Side-chain changes in a minibinder against an Ltp-like helix-turn-helix protein

The target was a putative surface-exposed lipoprotein from Actinomycetes with an Ltp-like helix-turn-helix region, and the sequence used may be one domain of it.

Target sequence: MADPSVQLTGVVTSIEEHSEPNVHALSGPMVPLEPALTASQRNAVRTAKGYLDYTAFSRQGLIQQLAYEGFSTADATFAVDSITVDWNAQAAKAAKAYLDYSGFSRSGLIGQLEYEGYTPAQAAYGATAAGL

The site was mostly helical and rich in tyrosine. Target Tyr51, Tyr54, Tyr68, Tyr98, Tyr101 and Tyr115 offered aromatic surfaces, Asp53, Glu69 and Glu116 supplied negative charge, and a loop contributed Thr55, Ala56 and Phe57.

Starting 77-residue minibinder: GPREEFKRIANGLGNEEARRSLLEFIEKIKRGEVSSIMAIEKFKAHIRLHYPEVPEETLERLAELAIRLHLEVLAAQ

Modelled complex:
Amino acid sequence: MADPSVQLTGVVTSIEEHSEPNVHALSGPMVPLEPALTASQRNAVRTAKGYLDYTAFSRQGLIQQLAYEGFSTADATFAVDSITVDWNAQAAKAAKAYLDYSGFSRSGLIGQLEYEGYTPAQAAYGATAAGL
Amino acid sequence: GPREEFKRIANGLGNEEARRSLLEFIEKIKRGEVSSIMAIEKFKAHIRLHYPEVPEETLERLAELAIRLHLEVLAAQ
Repeated sequence: MADPSVQLTGVVTSIEEHSEPNVHALSGPMVPLEPALTASQRNAVRTAKGYLDYTAFSRQGLIQQLAYEGFSTADATFAVDSITVDWNAQAAKAAKAYLDYSGFSRSGLIGQLEYEGYTPAQAAYGATAAGL
Repeated sequence: GPREEFKRIANGLGNEEARRSLLEFIEKIKRGEVSSIMAIEKFKAHIRLHYPEVPEETLERLAELAIRLHLEVLAAQ
């Protein structure tokens, strides 16, 4: 087989023959002036939004959840930081969820929210918003 | 108790992957390997995202049982 070296050069353009071999080169050459999301990044954004539709997350917690889904830390971080999220509102939702299931002192709730990855300011905001 | 009832409900589900995921999760709670109530809420979101055919009221009941077990495990420590 005279083309083992093709692996070195032929795959330089990646193995995307299934999608439209070479026609795009393509796949398309990303527009240089305009950052484009990879498929992984787009999927990470969709997944992050899906999680936020169902329950509260801290920024760090959502990144960790996406890593659990199998996204790289880089892609998860990029995805979460590309979404506009009110992290104080997230802390408030989390605080209310905790109080729906159990009683907490203000300091205990703040400590639990910080454990979940909310900043101290976000945790204090969340506790106050939940009535503590 | 809440663990036994959780397992009974989970074993009644038709989706085998959802069932296995749920049974694994309740055992993690029993072993003290789940660190917070919010981890249970995040797991609930995971089930909704990947197994939307699980009825909402069933998932809410499962989450309630999981939280009760979690609190029992914490109190025993």

The binder met this site mainly through its third helix, from Ile37 to His50, helped by the preceding loop and by Ile67 in the fourth helix. All structures and effects on binding described here were computed, not measured. Each mutant was made from, and compared with, the current lead, initially the starting design.

M38F was predicted to be damaging. Binder Met38, in the third helix, lay against target Ala56, Ala94, Tyr98 and Glu116. Phenylalanine kept those neighbours and added Ala97, so a flexible chain may simply have fitted better than a rigid ring.

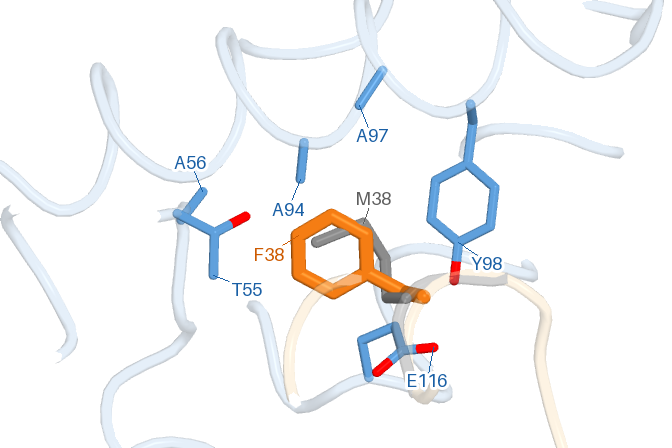
M38F, with the old side chain in gray, the new one in orange and target residues including Ala56, Tyr98 and Glu116 in blue. Throughout, dashed lines are the polar contacts of just the one model drawn; some don't hold up in repeat predictions, and the text doesn't count them.

S35L was predicted to be tolerated, but offered no gain and was not kept. Binder Ser35, in a loop, touched target Tyr115 and hydrogen-bonded to it. Leucine retained only the packing, suggesting that the bond was dispensable or that added nonpolar surface compensated.

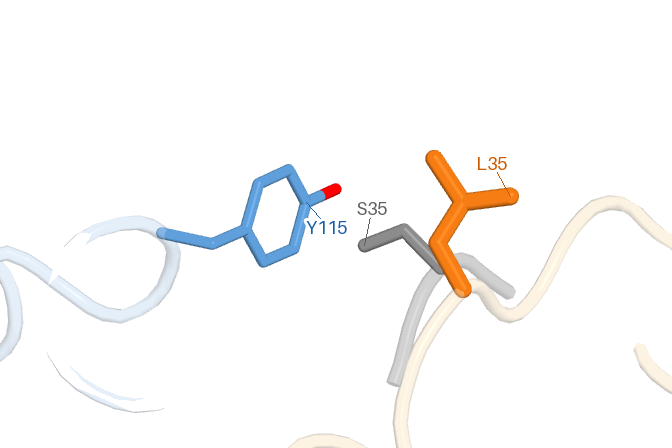
S35L beside target Tyr115.

The prediction for N15D was neutral, and the lead stood. Neither asparagine nor aspartate at this binder loop position made lasting contact with the target.

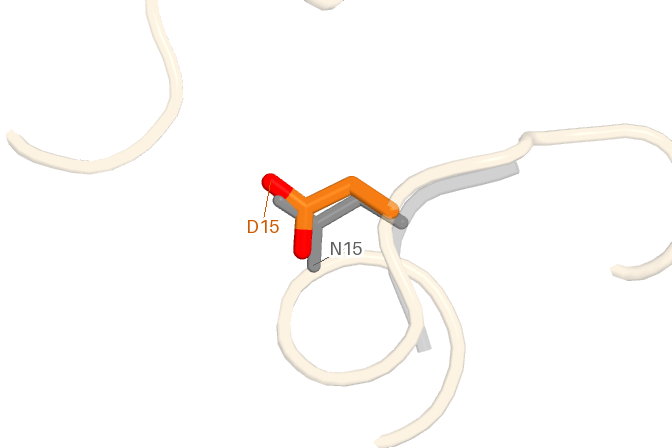
N15D, with no target residue near enough to be drawn.

A45L was predicted to be severely damaging. Binder Ala45, in the third helix, nestled against target Tyr51 and Tyr54, whereas the leucine mutant could not be placed reliably. The space beside those rings probably held little more than a methyl group.

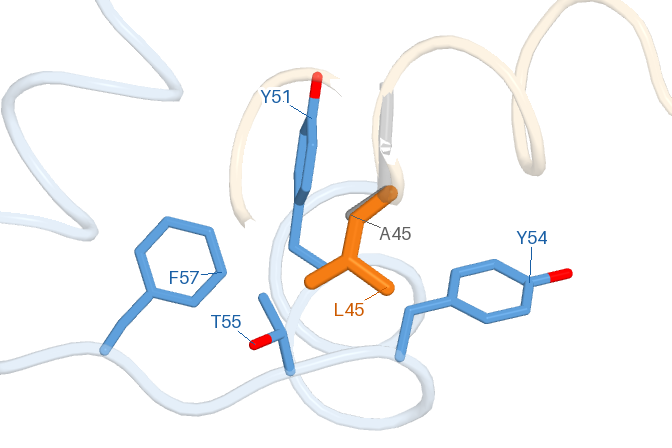
A45L laid onto the lead's pose, with target Tyr51, Tyr54, Thr55 and Phe57.

Together, A45E/L49F were predicted to be damaging. Binder Ala45 and Leu49, a helical turn apart, had both rested on target Tyr51. The mutant bound differently in the model, with Phe49 against target Gln112 and Tyr115, and Glu45 making a backbone hydrogen bond to Gln112 while lying against the like-charged Glu116. Neither change could be blamed alone.

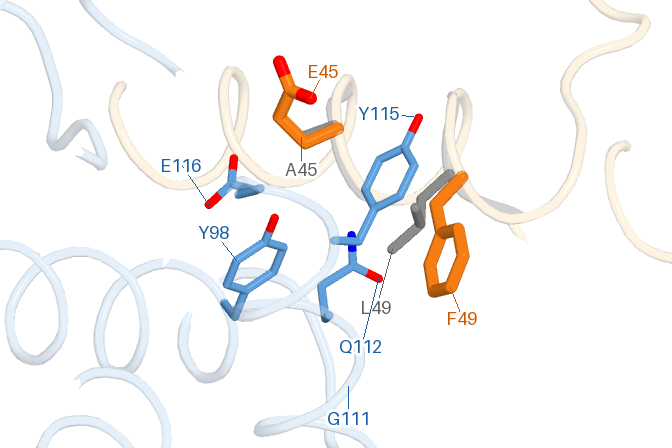
A45E/L49F with the old binder laid onto the new pose, near target Gln112, Tyr115 and Glu116.

A45M was expected to be very damaging. Alanine's fit against target Tyr51 and Tyr54 gave way to an uncertain binding mode, suggesting that even a flexible, unbranched chain was too large.

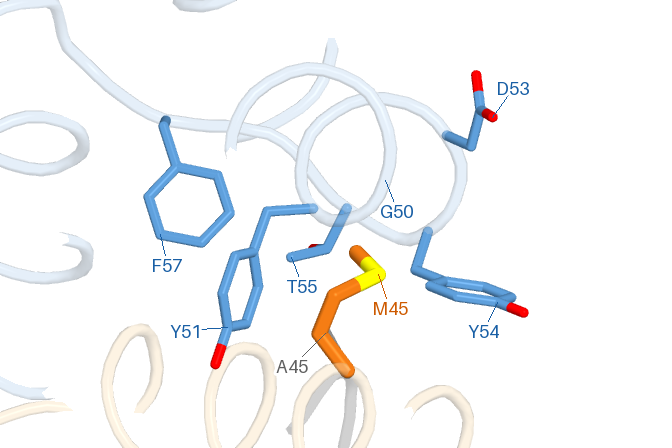
A45M laid onto the lead's pose, among target Tyr51, Asp53, Tyr54 and Phe57.

For H50Q, the predicted effect was damaging. Binder His50, in the third helix, hydrogen-bonded to target Glu69. Glutamine did so too, but the binder shifted, so the histidine ring may have set a geometry that the amide could not reproduce.

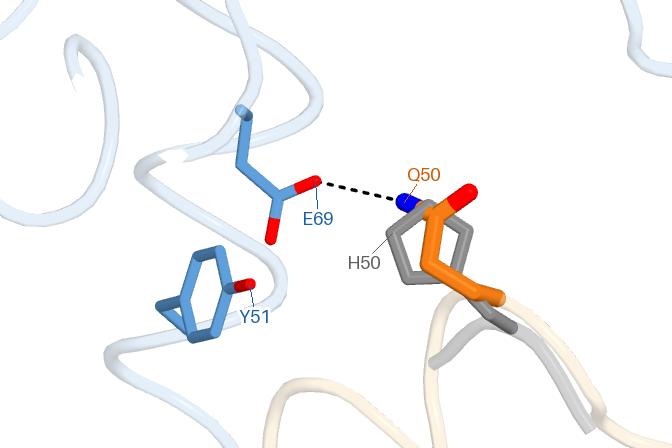
H50Q with target Tyr51 and Glu69.

L49Q was predicted to be strongly damaging. Binder Leu49 had leaned on target Tyr51, and with glutamine no dependable pose emerged. A polar amide was probably a poor substitute for a hydrocarbon against that ring.

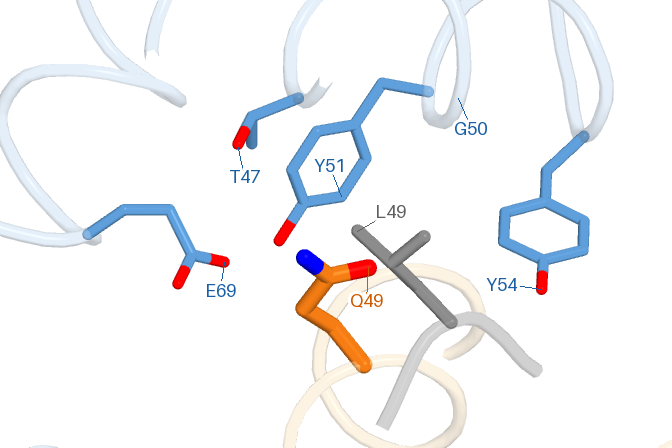
L49Q near target Thr47, Tyr51, Tyr54 and Glu69.

The double mutant M38F/L49D was computed to be severely damaging. With no reliable pose, the packing of binder Met38 on target Tyr98 and binder Leu49 on target Tyr51 had no clear counterpart. Burying a charge at position 49 would plausibly be costly, although M38F was already unfavorable alone.

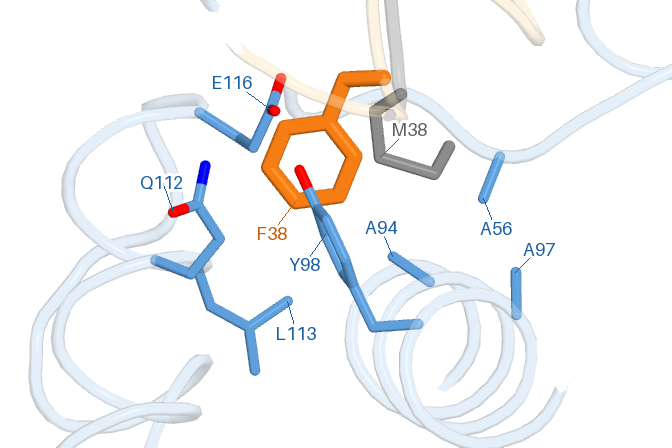
M38F from the double mutant, laid onto the lead's pose near target Ala56, Tyr98 and Glu116.

A45F was predicted to be highly damaging. The binder no longer settled convincingly on the site, as might be expected if a bulky ring could not fit where alanine had met target Tyr51 and Tyr54.

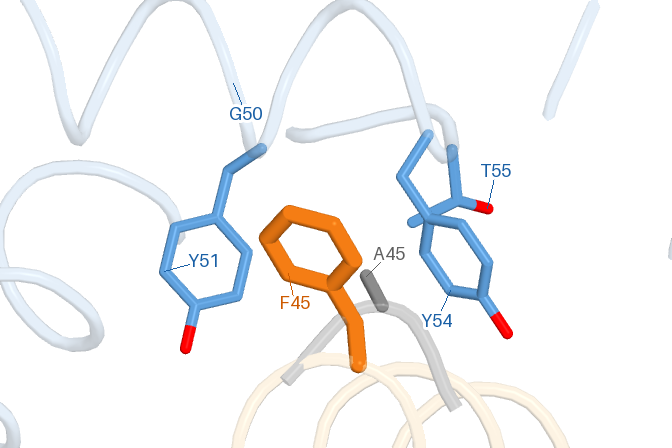
A45F with target Gly50, Tyr51, Tyr54 and Thr55.

R48Y was tolerated in the prediction, though not carried forward. Arginine and tyrosine at this third-helix position both lay against target Tyr54. The pose shifted and binder Lys44 also reached that ring, with no net benefit.

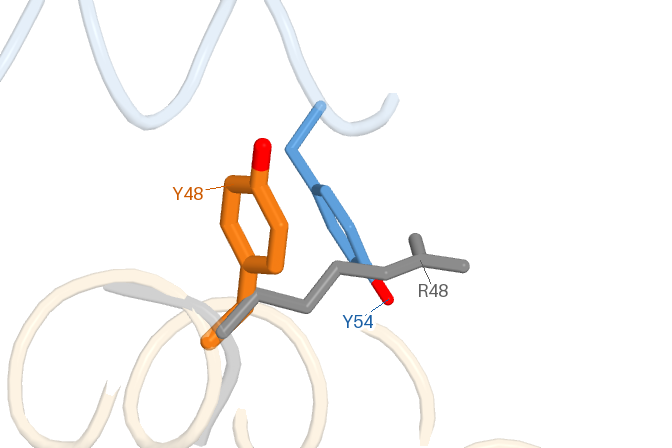
R48Y beside target Tyr54.

K42Y was predicted to be advantageous and became the current lead. Binder Lys42, in the third helix, had touched target Phe57 and formed a salt bridge with Glu116. Tyrosine kept both partners, now hydrogen-bonding to the glutamate, while binder Met38 lost contact with target Ala94. An aromatic ring with a polar tip may have suited this mixed patch better than a mobile, charged chain.

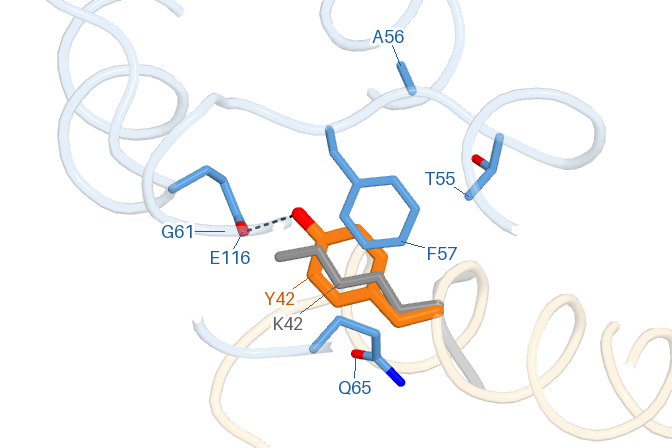
K42Y among target Ala56, Phe57, Gln65 and Glu116.

K44A, made on the K42Y background, was predicted to be advantageous and was kept. Binder Lys44 had made no persistent target contact from the third helix, whereas alanine sat against target Tyr54. Binder Glu41 gained packing on target Thr55, and binder Ser35 lost its hydrogen bond to target Tyr115. The small, helix-favoring residue perhaps allowed a closer approach.

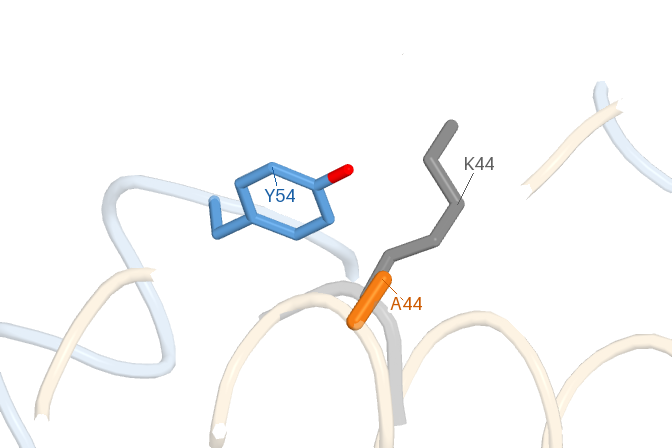
K44A beside target Tyr54.

In this lead, A45Q was predicted to be very damaging. No trustworthy pose replaced the one in which alanine met target Tyr51 and Tyr54. A polar chain thus fared like the nonpolar ones, pointing to size as the likely limit.

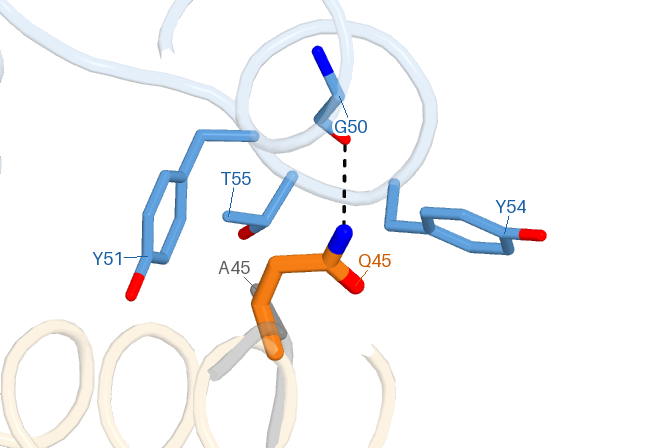
A45Q with target Gly50, Tyr51, Tyr54 and Thr55.

I29V/E64D was predicted to be advantageous, and both changes joined the lead. Binder position 29, in the second helix, had no stable target contact with either residue. In the fourth helix, Glu64 had also lacked one, but the shorter aspartate touched target Tyr101 and hydrogen-bonded to it. Elsewhere, binder Met38 picked up packing on target Ala56, Glu41 a hydrogen bond to target Thr55, and Arg48 a salt bridge with target Asp53. The contacts made Asp64 a plausible contributor, but neither change was tested alone.

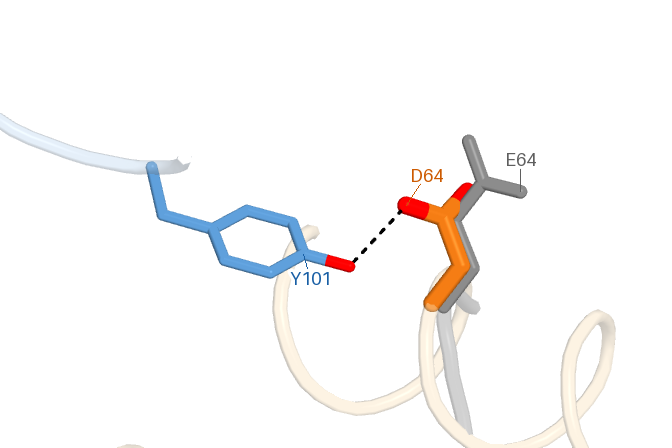
E64D beside target Tyr101.

L49V/I67A was predicted to be severely damaging. Binder Val49 still touched target Tyr51, and binder Ala67 still touched target Tyr101, while Glu41 lost its hydrogen bond to target Thr55. The smaller side chains probably covered the rings less fully, though their effects could not be separated.

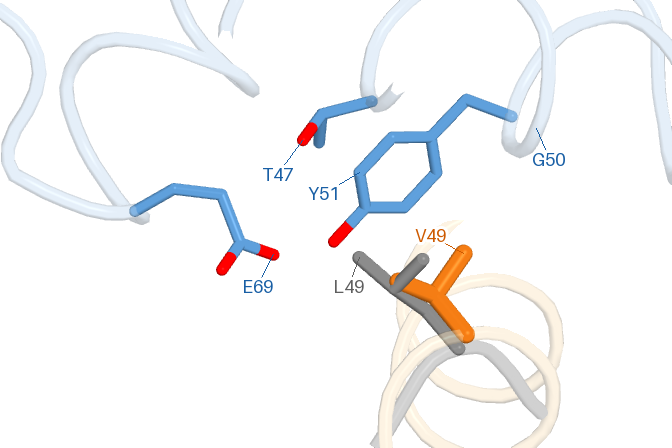
L49V near target Thr47, Gly50, Tyr51 and Glu69.

The modelled effect of I67Y was strongly damaging. Tyrosine kept isoleucine's packing on target Tyr101 and added a hydrogen bond to its backbone. However, binder Glu41 switched its hydrogen bond from target Thr55 to Tyr101, Met38 left target Ala56, and Ala44 left target Tyr54. The larger ring appeared to gain a local bond at the cost of unsettling the third helix.

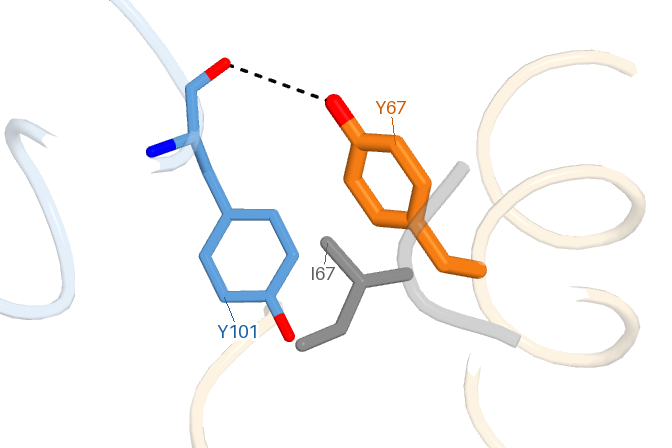
I67Y beside target Tyr101.

I37W was predicted to be highly damaging. Binder Ile37, early in the third helix, lay against target Tyr98 and Tyr101, and tryptophan additionally reached Ala97. Yet binder Met38, Glu41 and Arg48 lost, respectively, their packing on target Ala56, hydrogen bond to Thr55 and salt bridge with Asp53. The bulky indole may have levered the helix out of its fit.

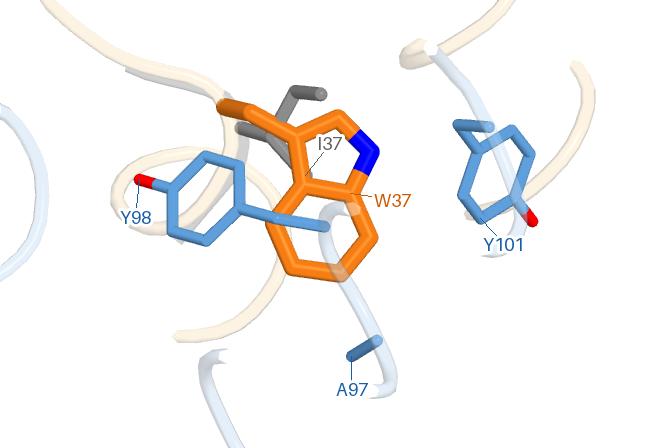
I37W with target Ala97, Tyr98 and Tyr101.

The best design overall carried I29V/K42Y/K44A/E64D. It was predicted to be far better than the start, and its interface was modelled with confidence.

Final sequence: GPREEFKRIANGLGNEEARRSLLEFIEKVKRGEVSSIMAIEYFAAHIRLHYPEVPEETLERLADLAIRLHLEVLAAQ

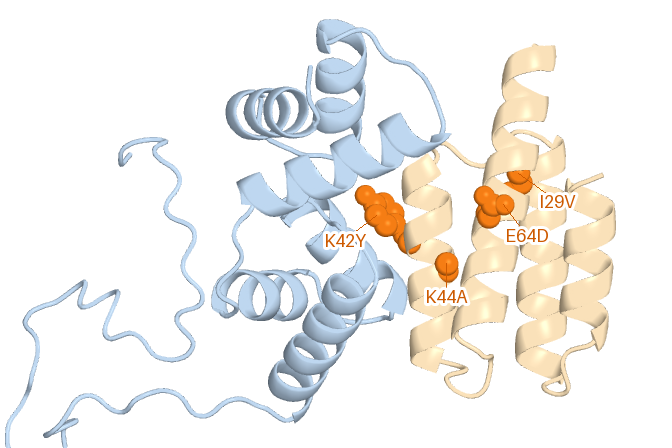
The final complex, with the target in pale blue, the binder in pale orange and side chains that differ from the start as orange spheres.

The predictions favored a binder helix that fitted closely against the target's tyrosines. At its centre, binder position 45 needed alanine against target Tyr51 and Tyr54, position 44 did better with alanine than lysine, and position 49 did best with leucine on target Tyr51. Binder Ile37, Met38 and Ile67 supplied medium-sized nonpolar chains around target Tyr98 and Tyr101, and in the final model binder Leu59 and Leu71 also lay on target Tyr54 and Tyr101, respectively.

Around that core, the favored polar partners were binder Tyr42 for target Glu116, with its ring on Phe57, and binder His50 for target Glu69, which binder His46 also bonded. Binder Asp64 paired with target Tyr101, although its benefit was seen only alongside I29V. Binder positions 15, 35 and 48 each accepted the one substitution tried. The predictions argued against enlarging position 45, making position 49 polar, shrinking positions 49 and 67 together, or placing aromatic rings at 37, 38 or 67, where extra local contacts came with a poorer design overall.